Nanobody design against a DUF3846 domain-containing protein

The target was a DUF3846 domain-containing protein, possibly just one domain of it. The site combined strands bearing exposed tryptophans, surrounding loops rich in acidic and amide side chains, and a helix running into a proline-rich stretch.

Target sequence: MDSWTNGAEGPLKTSAPRKQRGATMADRVSVSISIGGRLPAELLDELVEKANAQNLSTEWDGEPFTTTDLPDGEPLVLQGHEIANGKIDEIEDFCCTNDLPFWRWSGGAPGSFPAEIVLWKGEGERRAFTADENGQPVLTSDEAKEITSLDDLREHFATGAYLPPPFMIVPPTTG

Starting nanobody: QVQLQESGGGLVQPGGSLRLSCAASGTIGLGYLVGWYRQAPGKERELVASITSADLTRYAESVEGRFTISRDNVKNTLYLQMNSLKPEDTAMYYCRDLFHDSWGQGTQVTVSS

Backbone model:
Amino acid sequence: MDSWTNGAEGPLKTSAPRKQRGATMADRVSVSISIGGRLPAELLDELVEKANAQNLSTEWDGEPFTTTDLPDGEPLVLQGHEIANGKIDEIEDFCCTNDLPFWRWSGGAPGSFPAEIVLWKGEGERRAFTADENGQPVLTSDEAKEITSLDDLREHFATGAYLPPPFMIVPPTTG
Amino acid sequence: QVQLQESGGGLVQPGGSLRLSCAASGTIGLGYLVGWYRQAPGKERELVASITSADLTRYAESVEGRFTISRDNVKNTLYLQMNSLKPEDTAMYYCRDLFHDSWGQGTQVTVSS
């Protein structure tokens, strides 16, 4: 299966009012999440379970995520196709609960919702941005009204293109 | 999937410079996060540098101050300027788009007198 969706298979069909796309009532889109920070080793199995429950893996169309797929010096990137409404709330909530910064992108569904970035830097509130299909933040017209300088503009794009710190497992200390 | 093609590798003397380029396919551009990796003989592949769509960069300690990553979002091309090259920089260099999960074929850099 290709890693991208052809727009010609869009949701709109002829006059049948009860026709629904796919097997559910949800638009299904691609999702990518980059996770950083320090995760206690005892919580790794929970992360693996949640990722697999949401059909995320370290490759588009890849094998289920396992501990052999952990990055070295980089964020942990988990990706999946056909995610209902682009929502992976259980992973994002897990990250916030365990102080793991993240950057998540979800693809748009024409006529329903745009591509979106949601990020959390490890403190404060999550931030959301409209995005393109390459994971780049965009500036909407309403957001442009708040831009008063080149620095404001640079900050908008720098925030939306947030790069989480490397992901690492905190091993047990020797006793 | 994005298709990536590296160029610019070659043989250079210690202290020399090279500029690597990586061109993405014309219909799918570079993703949010892209980078250069290298693999020396007998070593594991390692991150050299990465850059976001907003030019936020990260460098391996071994190359910081000598290498500069950059990207051109209009041309969908990723660059690596390598200065003050050392024999230990000898490796196959790969372009990677982490967002699209794609690798280039690699370009050889050899630093030898």

All structures and outcomes were computed, not measured, with each mutation's effect inferred from how a structure predictor scored the interface. Numbering is sequential along each chain and follows no antibody scheme. Every mutation was in the binder, and each candidate was built on and compared with the baseline, the best design up to that point.

Candidate 1 changed Thr52 to Asn in CDR2 and Asp101 to Ser in CDR3. The threonine had rested against target Leu163, and the aspartate against the like-charged target Glu59. The score was about level, so the baseline stayed. Asn52 traded its packing for a hydrogen bond to the target's Ala161 backbone, while Ser101 removed the charge repulsion and hydrogen-bonded to target Gln79 and the Trp60 backbone. Gains and losses may have cancelled.

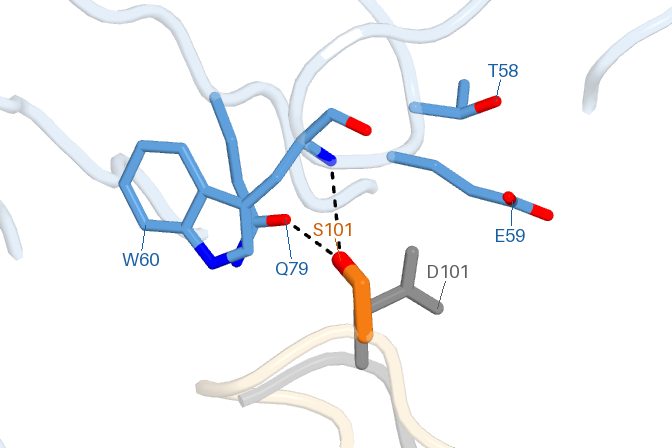
Asp101 to Ser beside target Glu59, Trp60 and Gln79, with the old side chain gray, the new one orange and target residues blue. These views use one predicted model apiece and draw its polar contacts as dashes; some don't hold up in repeat predictions, and the text doesn't count them.

Candidate 2 combined Gly29 to Gln in CDR1 with Phe99 to Trp in CDR3. The glycine had only grazed target Asn134. The phenylalanine had nestled among target Trp103, Trp105, Asn134 and Gly135, its backbone hydrogen-bonded to Trp60 and Gln79. The pair was predicted to bind far worse. Gln29 formed a backbone bond to Asn134 and Trp99 reached target Ser32, but binder residues 98 and 99 lost their backbone bonds to Gln79. The larger ring may have displaced the loop, though neither mutation was tested alone.

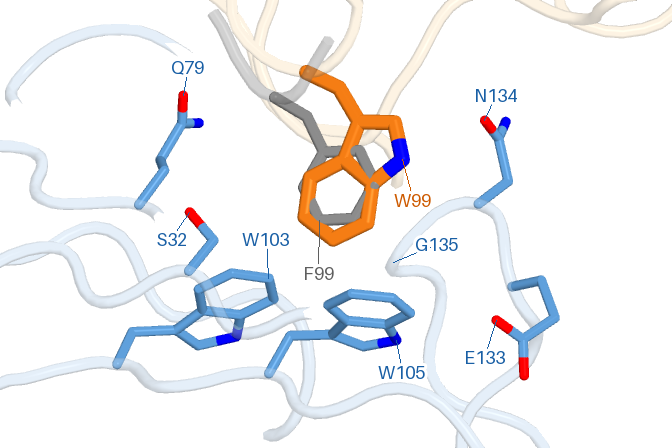
Phe99 to Trp among target Trp103, Trp105, Asn134 and Gly135.

Candidate 3 paired Phe99 to Ser with Asp101 to Ser, replacing the ring by the target's tryptophans and the acid by its Glu59. It was far inferior by the score, and the complex could not be modelled with confidence. Since Ser101 had been tolerated in candidate 1, losing the ring was the likelier cause.

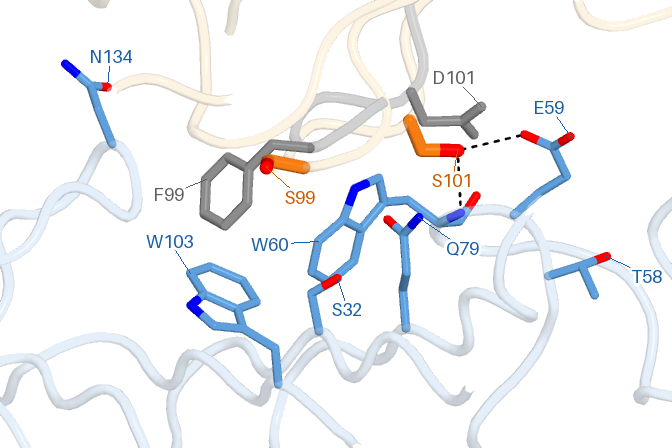
Phe99 to Ser and Asp101 to Ser near target Glu59, Trp60, Gln79 and Trp103.

Candidate 4 made only Phe99 to Gln, at the same contact with target Trp103 and Trp105. Predicted binding was far worse, with no reliable placement of the nanobody. A flexible, polar amide probably could not replace a flat, hydrophobic ring against these tryptophans.

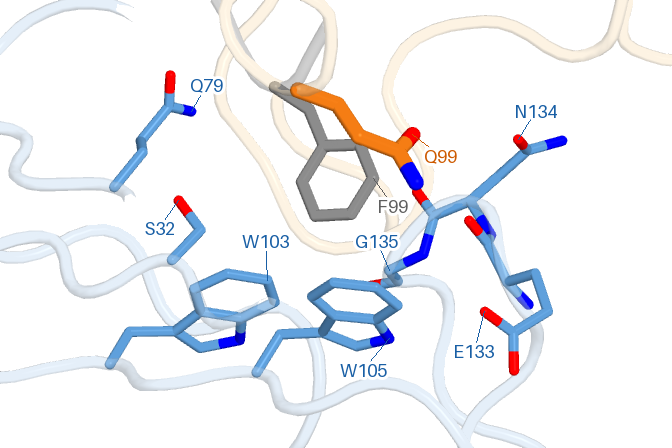
Phe99 to Gln, laid onto the baseline's pose, near target Trp103, Trp105 and Asn134.

Candidate 5 changed Leu30 to His in CDR1 and Phe99 to Asn. The leucine's backbone had hydrogen-bonded to target Gln136, and the phenylalanine had occupied the tryptophan pocket. By the score this was far inferior, and the binding arrangement was uncertain. Another polar residue at 99 could account for that, leaving the effect of His30 unknown.

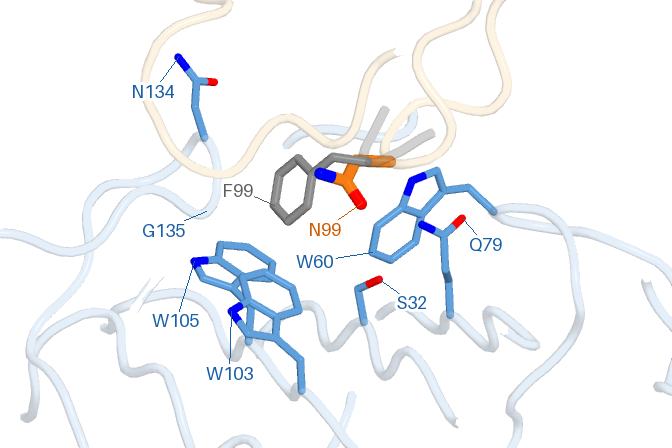
Phe99 to Asn, overlaid on the baseline's pose, near target Trp103, Trp105 and Asn134.

Candidate 6 changed Val34 to Ala, at a CDR1 position with no lasting target contact. It was predicted to bind better and became the baseline. Ala34 also stayed clear of the target. Binder Arg58 gained a bond to the target's Leu163 backbone, while Tyr32, Leu98 and Asp101 lost some interactions. The contacts did not explain the gain, which may have come from repacking within the nanobody.

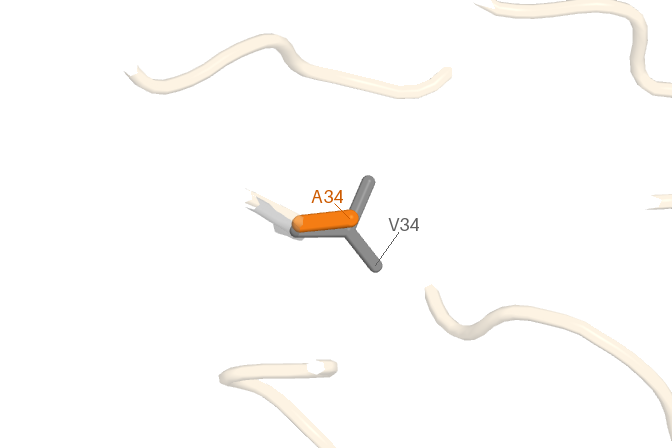
Val34 to Ala, with no target residue close enough to be drawn.

Candidate 7 combined Arg58 to Leu in CDR2 with Asp101 to Ser. The arginine had lain along target Leu163 and hydrogen-bonded to the backbone of Leu163 and Pro164, while the aspartate remained near target Glu59. The pair was superior by the score and was carried forward. Leu58 sat against target Glu74 and Pro166, and Ser101 again bonded to Trp60 and Gln79. Binder Thr52 gained a bond to the target's Ala161 backbone, Leu56 met target Tyr162, and Leu98 recovered its bond to Gln79. Nonpolar contact with proline and relief of charge repulsion were both plausible contributors, but could not be separated.

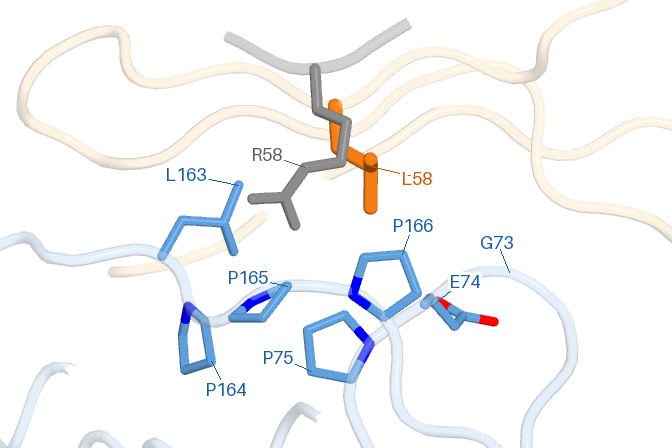
Arg58 to Leu near target Glu74, Leu163, Pro164 and Pro166.

Candidate 8 changed Ser50 to Arg in CDR2 and Phe99 to Leu. The serine had brushed target Leu163, and the ring now touched target Ser32 as well as the tryptophans. The candidate was predicted to bind far worse. Salt bridges formed from Arg50 to target Glu74 and from binder Arg96 to target Glu59, but Leu99 no longer reached Ser32, Trp103 or Gly135, and CDR2 lost its hold on Ala161 and Tyr162. The new charge pairs apparently could not offset those losses.

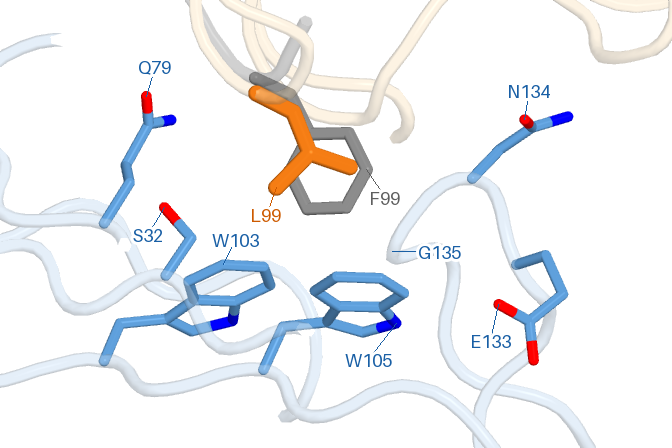
Phe99 to Leu near target Ser32, Trp103, Trp105 and Asn134.

Candidate 9 tested Gly29 to Ser, where the glycine had made only glancing contact with target Asn134. The score was essentially unchanged and the baseline stood. Ser29 hydrogen-bonded to Asn134, but such a bond at the rim may add little when water can satisfy both partners.

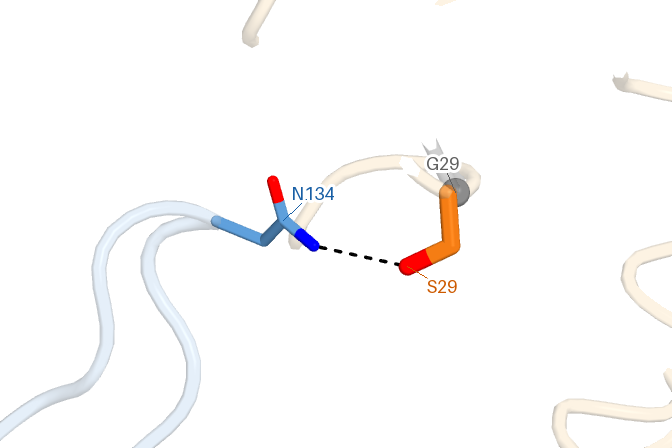
Gly29 to Ser beside target Asn134.

Candidate 10 joined Ser50 to His with Leu98 to Tyr in CDR3. The serine had skimmed target Leu163, and the leucine's backbone had bonded to target Gln79. This was inferior by the score. His50 leaned on Leu163, and Tyr98 kept the backbone bond while adding a hydrogen bond to target Glu74. However, binder Tyr37 stopped packing against Glu74, and Thr52 left Ala161. Both larger residues tried at 50 coincided with that last loss, suggesting crowding, though neither was tested alone.

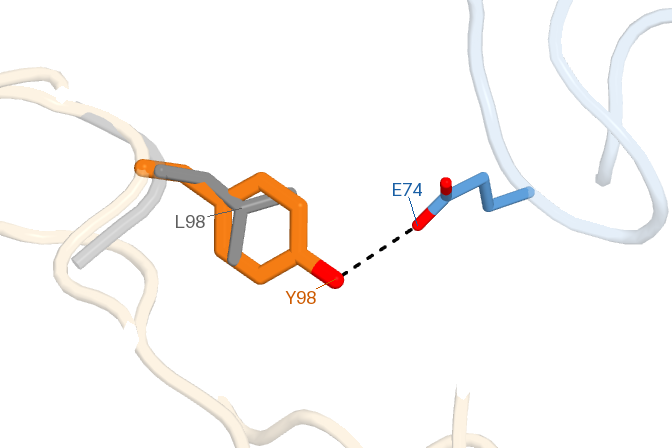
Leu98 to Tyr beside target Glu74.

Candidate 11 made Phe99 to Met, replacing the ring that spanned target Ser32, Trp103 and Trp105. It was predicted to bind worse. Met99 kept Trp105, Asn134 and Gly135 but lost Ser32, Trp103 and the backbone bond to Gln79. Hydrophobicity alone seemed insufficient, as the pocket appeared to favor phenylalanine's particular size and shape.

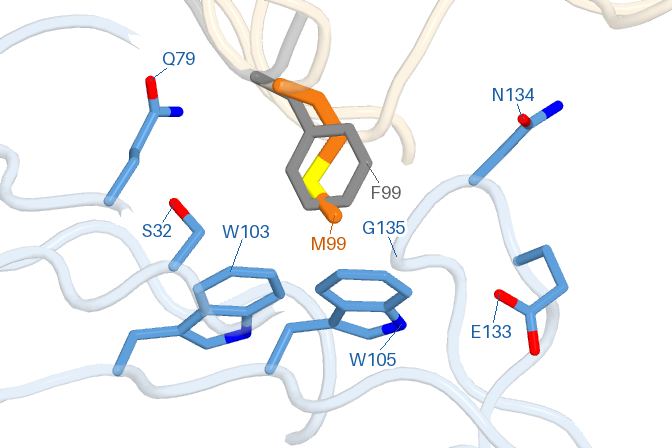
Phe99 to Met among target Ser32, Gln79, Trp103 and Trp105.

Candidate 12 changed Leu30 to Phe and, in CDR2, Thr57 to Ile. The leucine's backbone had bonded to target Gln136, and the threonine had been at the fringe of target Leu163. It scored on a par with the baseline and was not kept. The backbone bond from residue 30 moved to target Asn134, and Ile57 remained peripheral, so neither side chain seemed to engage the target much.

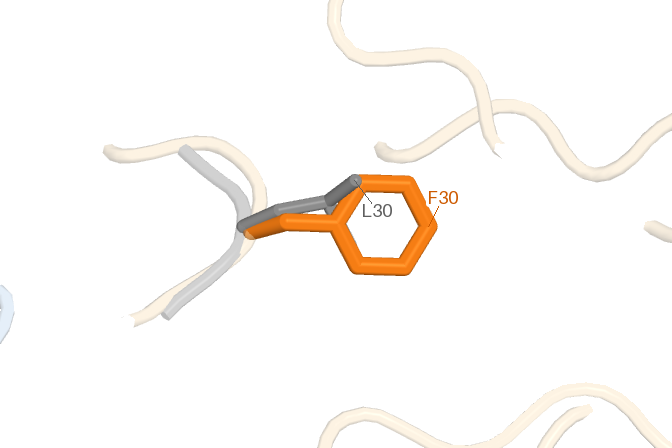
Leu30 to Phe, with no target residue near enough to appear.

Candidate 13 made Ala54 to Val and Leu56 to Pro, both in CDR2. The alanine had lightly touched the target helix at Phe157, Ala158 and Ala161, and the leucine had rested on target Tyr162. Predicted binding was far worse. Val54 pressed against Phe157 and Ala161, but Pro56 made no stable contact and binder Thr52 lost Ala161. Either the added bulk or proline's rigid backbone may have shifted the loop.

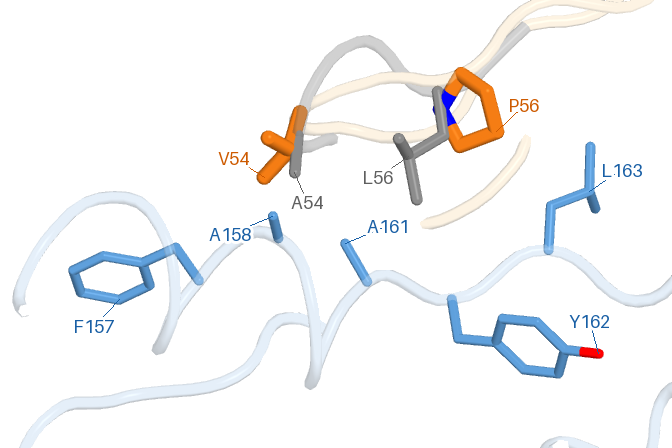
Ala54 to Val and Leu56 to Pro near target Phe157, Ala161 and Tyr162.

Candidate 14 combined Leu30 to Phe with Tyr32 to Phe in CDR1. The leucine had made its backbone bond to target Gln136. The tyrosine had lain among target Trp103, Gly135, Ala161 and Tyr162, hydrogen-bonding to the Tyr162 backbone and pairing main chains with Asn134. The result was far inferior by the score. Phe30 made only faint contact, and Phe32 kept most of the packing but lost Tyr162. Binder Thr52 also left Ala161, and Phe99 left Trp103. Because Phe30 had been tolerated in candidate 12, the missing hydroxyl was the likelier cause.

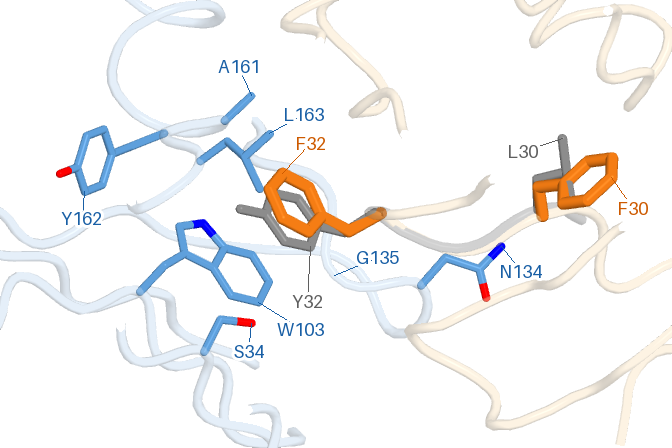
Tyr32 to Phe and Leu30 to Phe, with target Trp103, Asn134, Ala161 and Tyr162.

Candidate 15 changed Ser101 to Leu. The serine had sat against target Glu59 and Trp60, hydrogen-bonded to Gln79 and the Trp60 backbone. The mutant was predicted to bind far worse. Leu101 touched the same residues without those bonds, and binder Tyr32, Thr52 and Leu98 lost hydrogen bonds too. This spot probably required a small polar group rather than hydrophobic bulk.

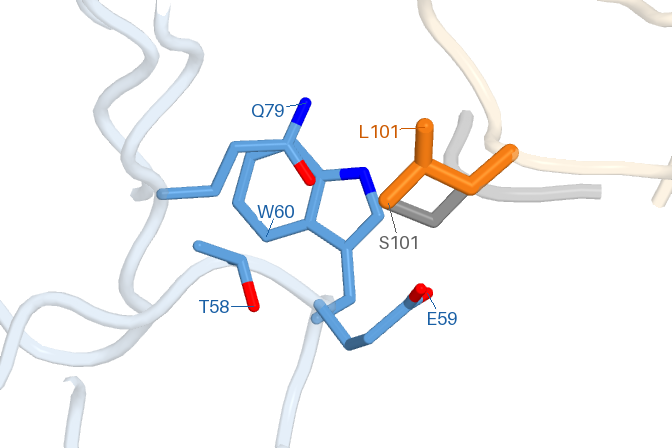
Ser101 to Leu beside target Glu59, Trp60 and Gln79.

Candidate 16 paired Ser53 to Thr in CDR2 with Leu98 to Ile. The serine had rested against target Gln136, and the leucine's backbone had bonded to target Gln79. It was superior by the score and became the baseline. Thr53 kept the Gln136 contact, while Ile98 lost the bond and only grazed target Val77 and Gln79. The contacts offered no explanation, though the beta-branched side chains may have steadied their loops.

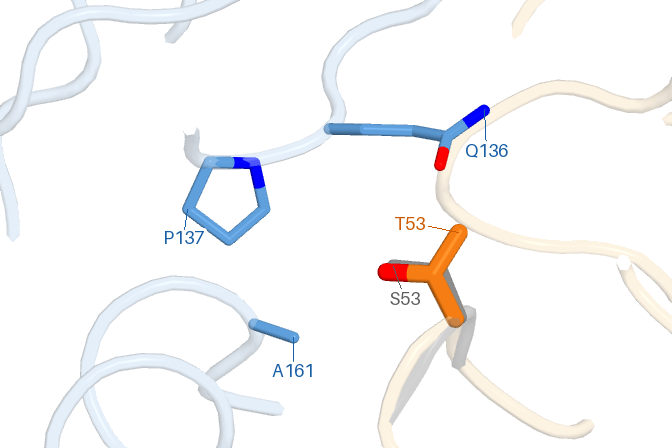
Ser53 to Thr near target Gln136, Pro137 and Ala161.

Candidate 16 was the best design overall, carrying Val34 to Ala, Ser53 to Thr, Arg58 to Leu, Leu98 to Ile and Asp101 to Ser. It was predicted to bind far better than the starting nanobody, with a confidently modelled interface.

Final nanobody: QVQLQESGGGLVQPGGSLRLSCAASGTIGLGYLAGWYRQAPGKERELVASITTADLTLYAESVEGRFTISRDNVKNTLYLQMNSLKPEDTAMYYCRDIFHSSWGQGTQVTVSS

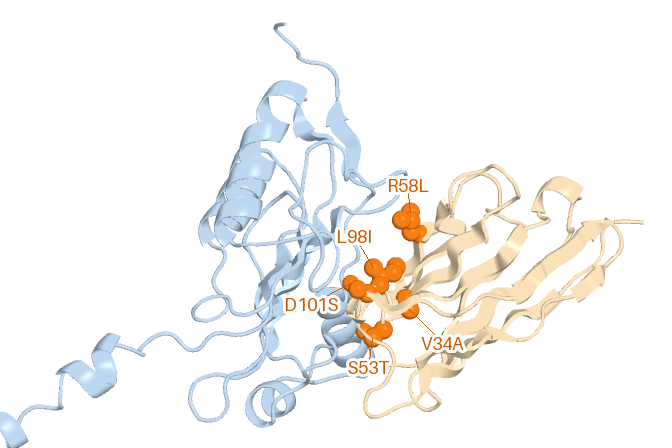
The final complex, with the target pale blue, the binder pale orange and side chains that differ from the start as orange spheres.

The predictions favored an interface built on two binder aromatics: Phe99 against target Trp103 and Trp105, and Tyr32, whose ring shared Trp103 and whose hydroxyl appeared to anchor it to the Tyr162 backbone. At binder position 101 they favored a small, neutral hydrogen-bonding residue facing target Glu59, Trp60 and Gln79. Along the target's Ala161 to Pro166 stretch, the preferred design used binder Thr52 for a hydrogen bond and Leu33, Leu56 and Leu58 for nonpolar contact. Binder Tyr37 and Leu47 met target Glu74, and His100 bonded to target Asn134. Alanine was favored at binder position 34, as were Thr53 and Ile98 together, for reasons that remained unclear.

The predictions argued most firmly against replacing Phe99 or putting leucine at 101. On evidence from paired mutations, they also disfavored removing the Tyr32 hydroxyl, enlarging Ser50, and combining Val54 with Pro56. Added hydrogen bonds or salt bridges brought no predicted benefit in candidates that disturbed the aromatic core or pulled CDR2 away from target Ala161.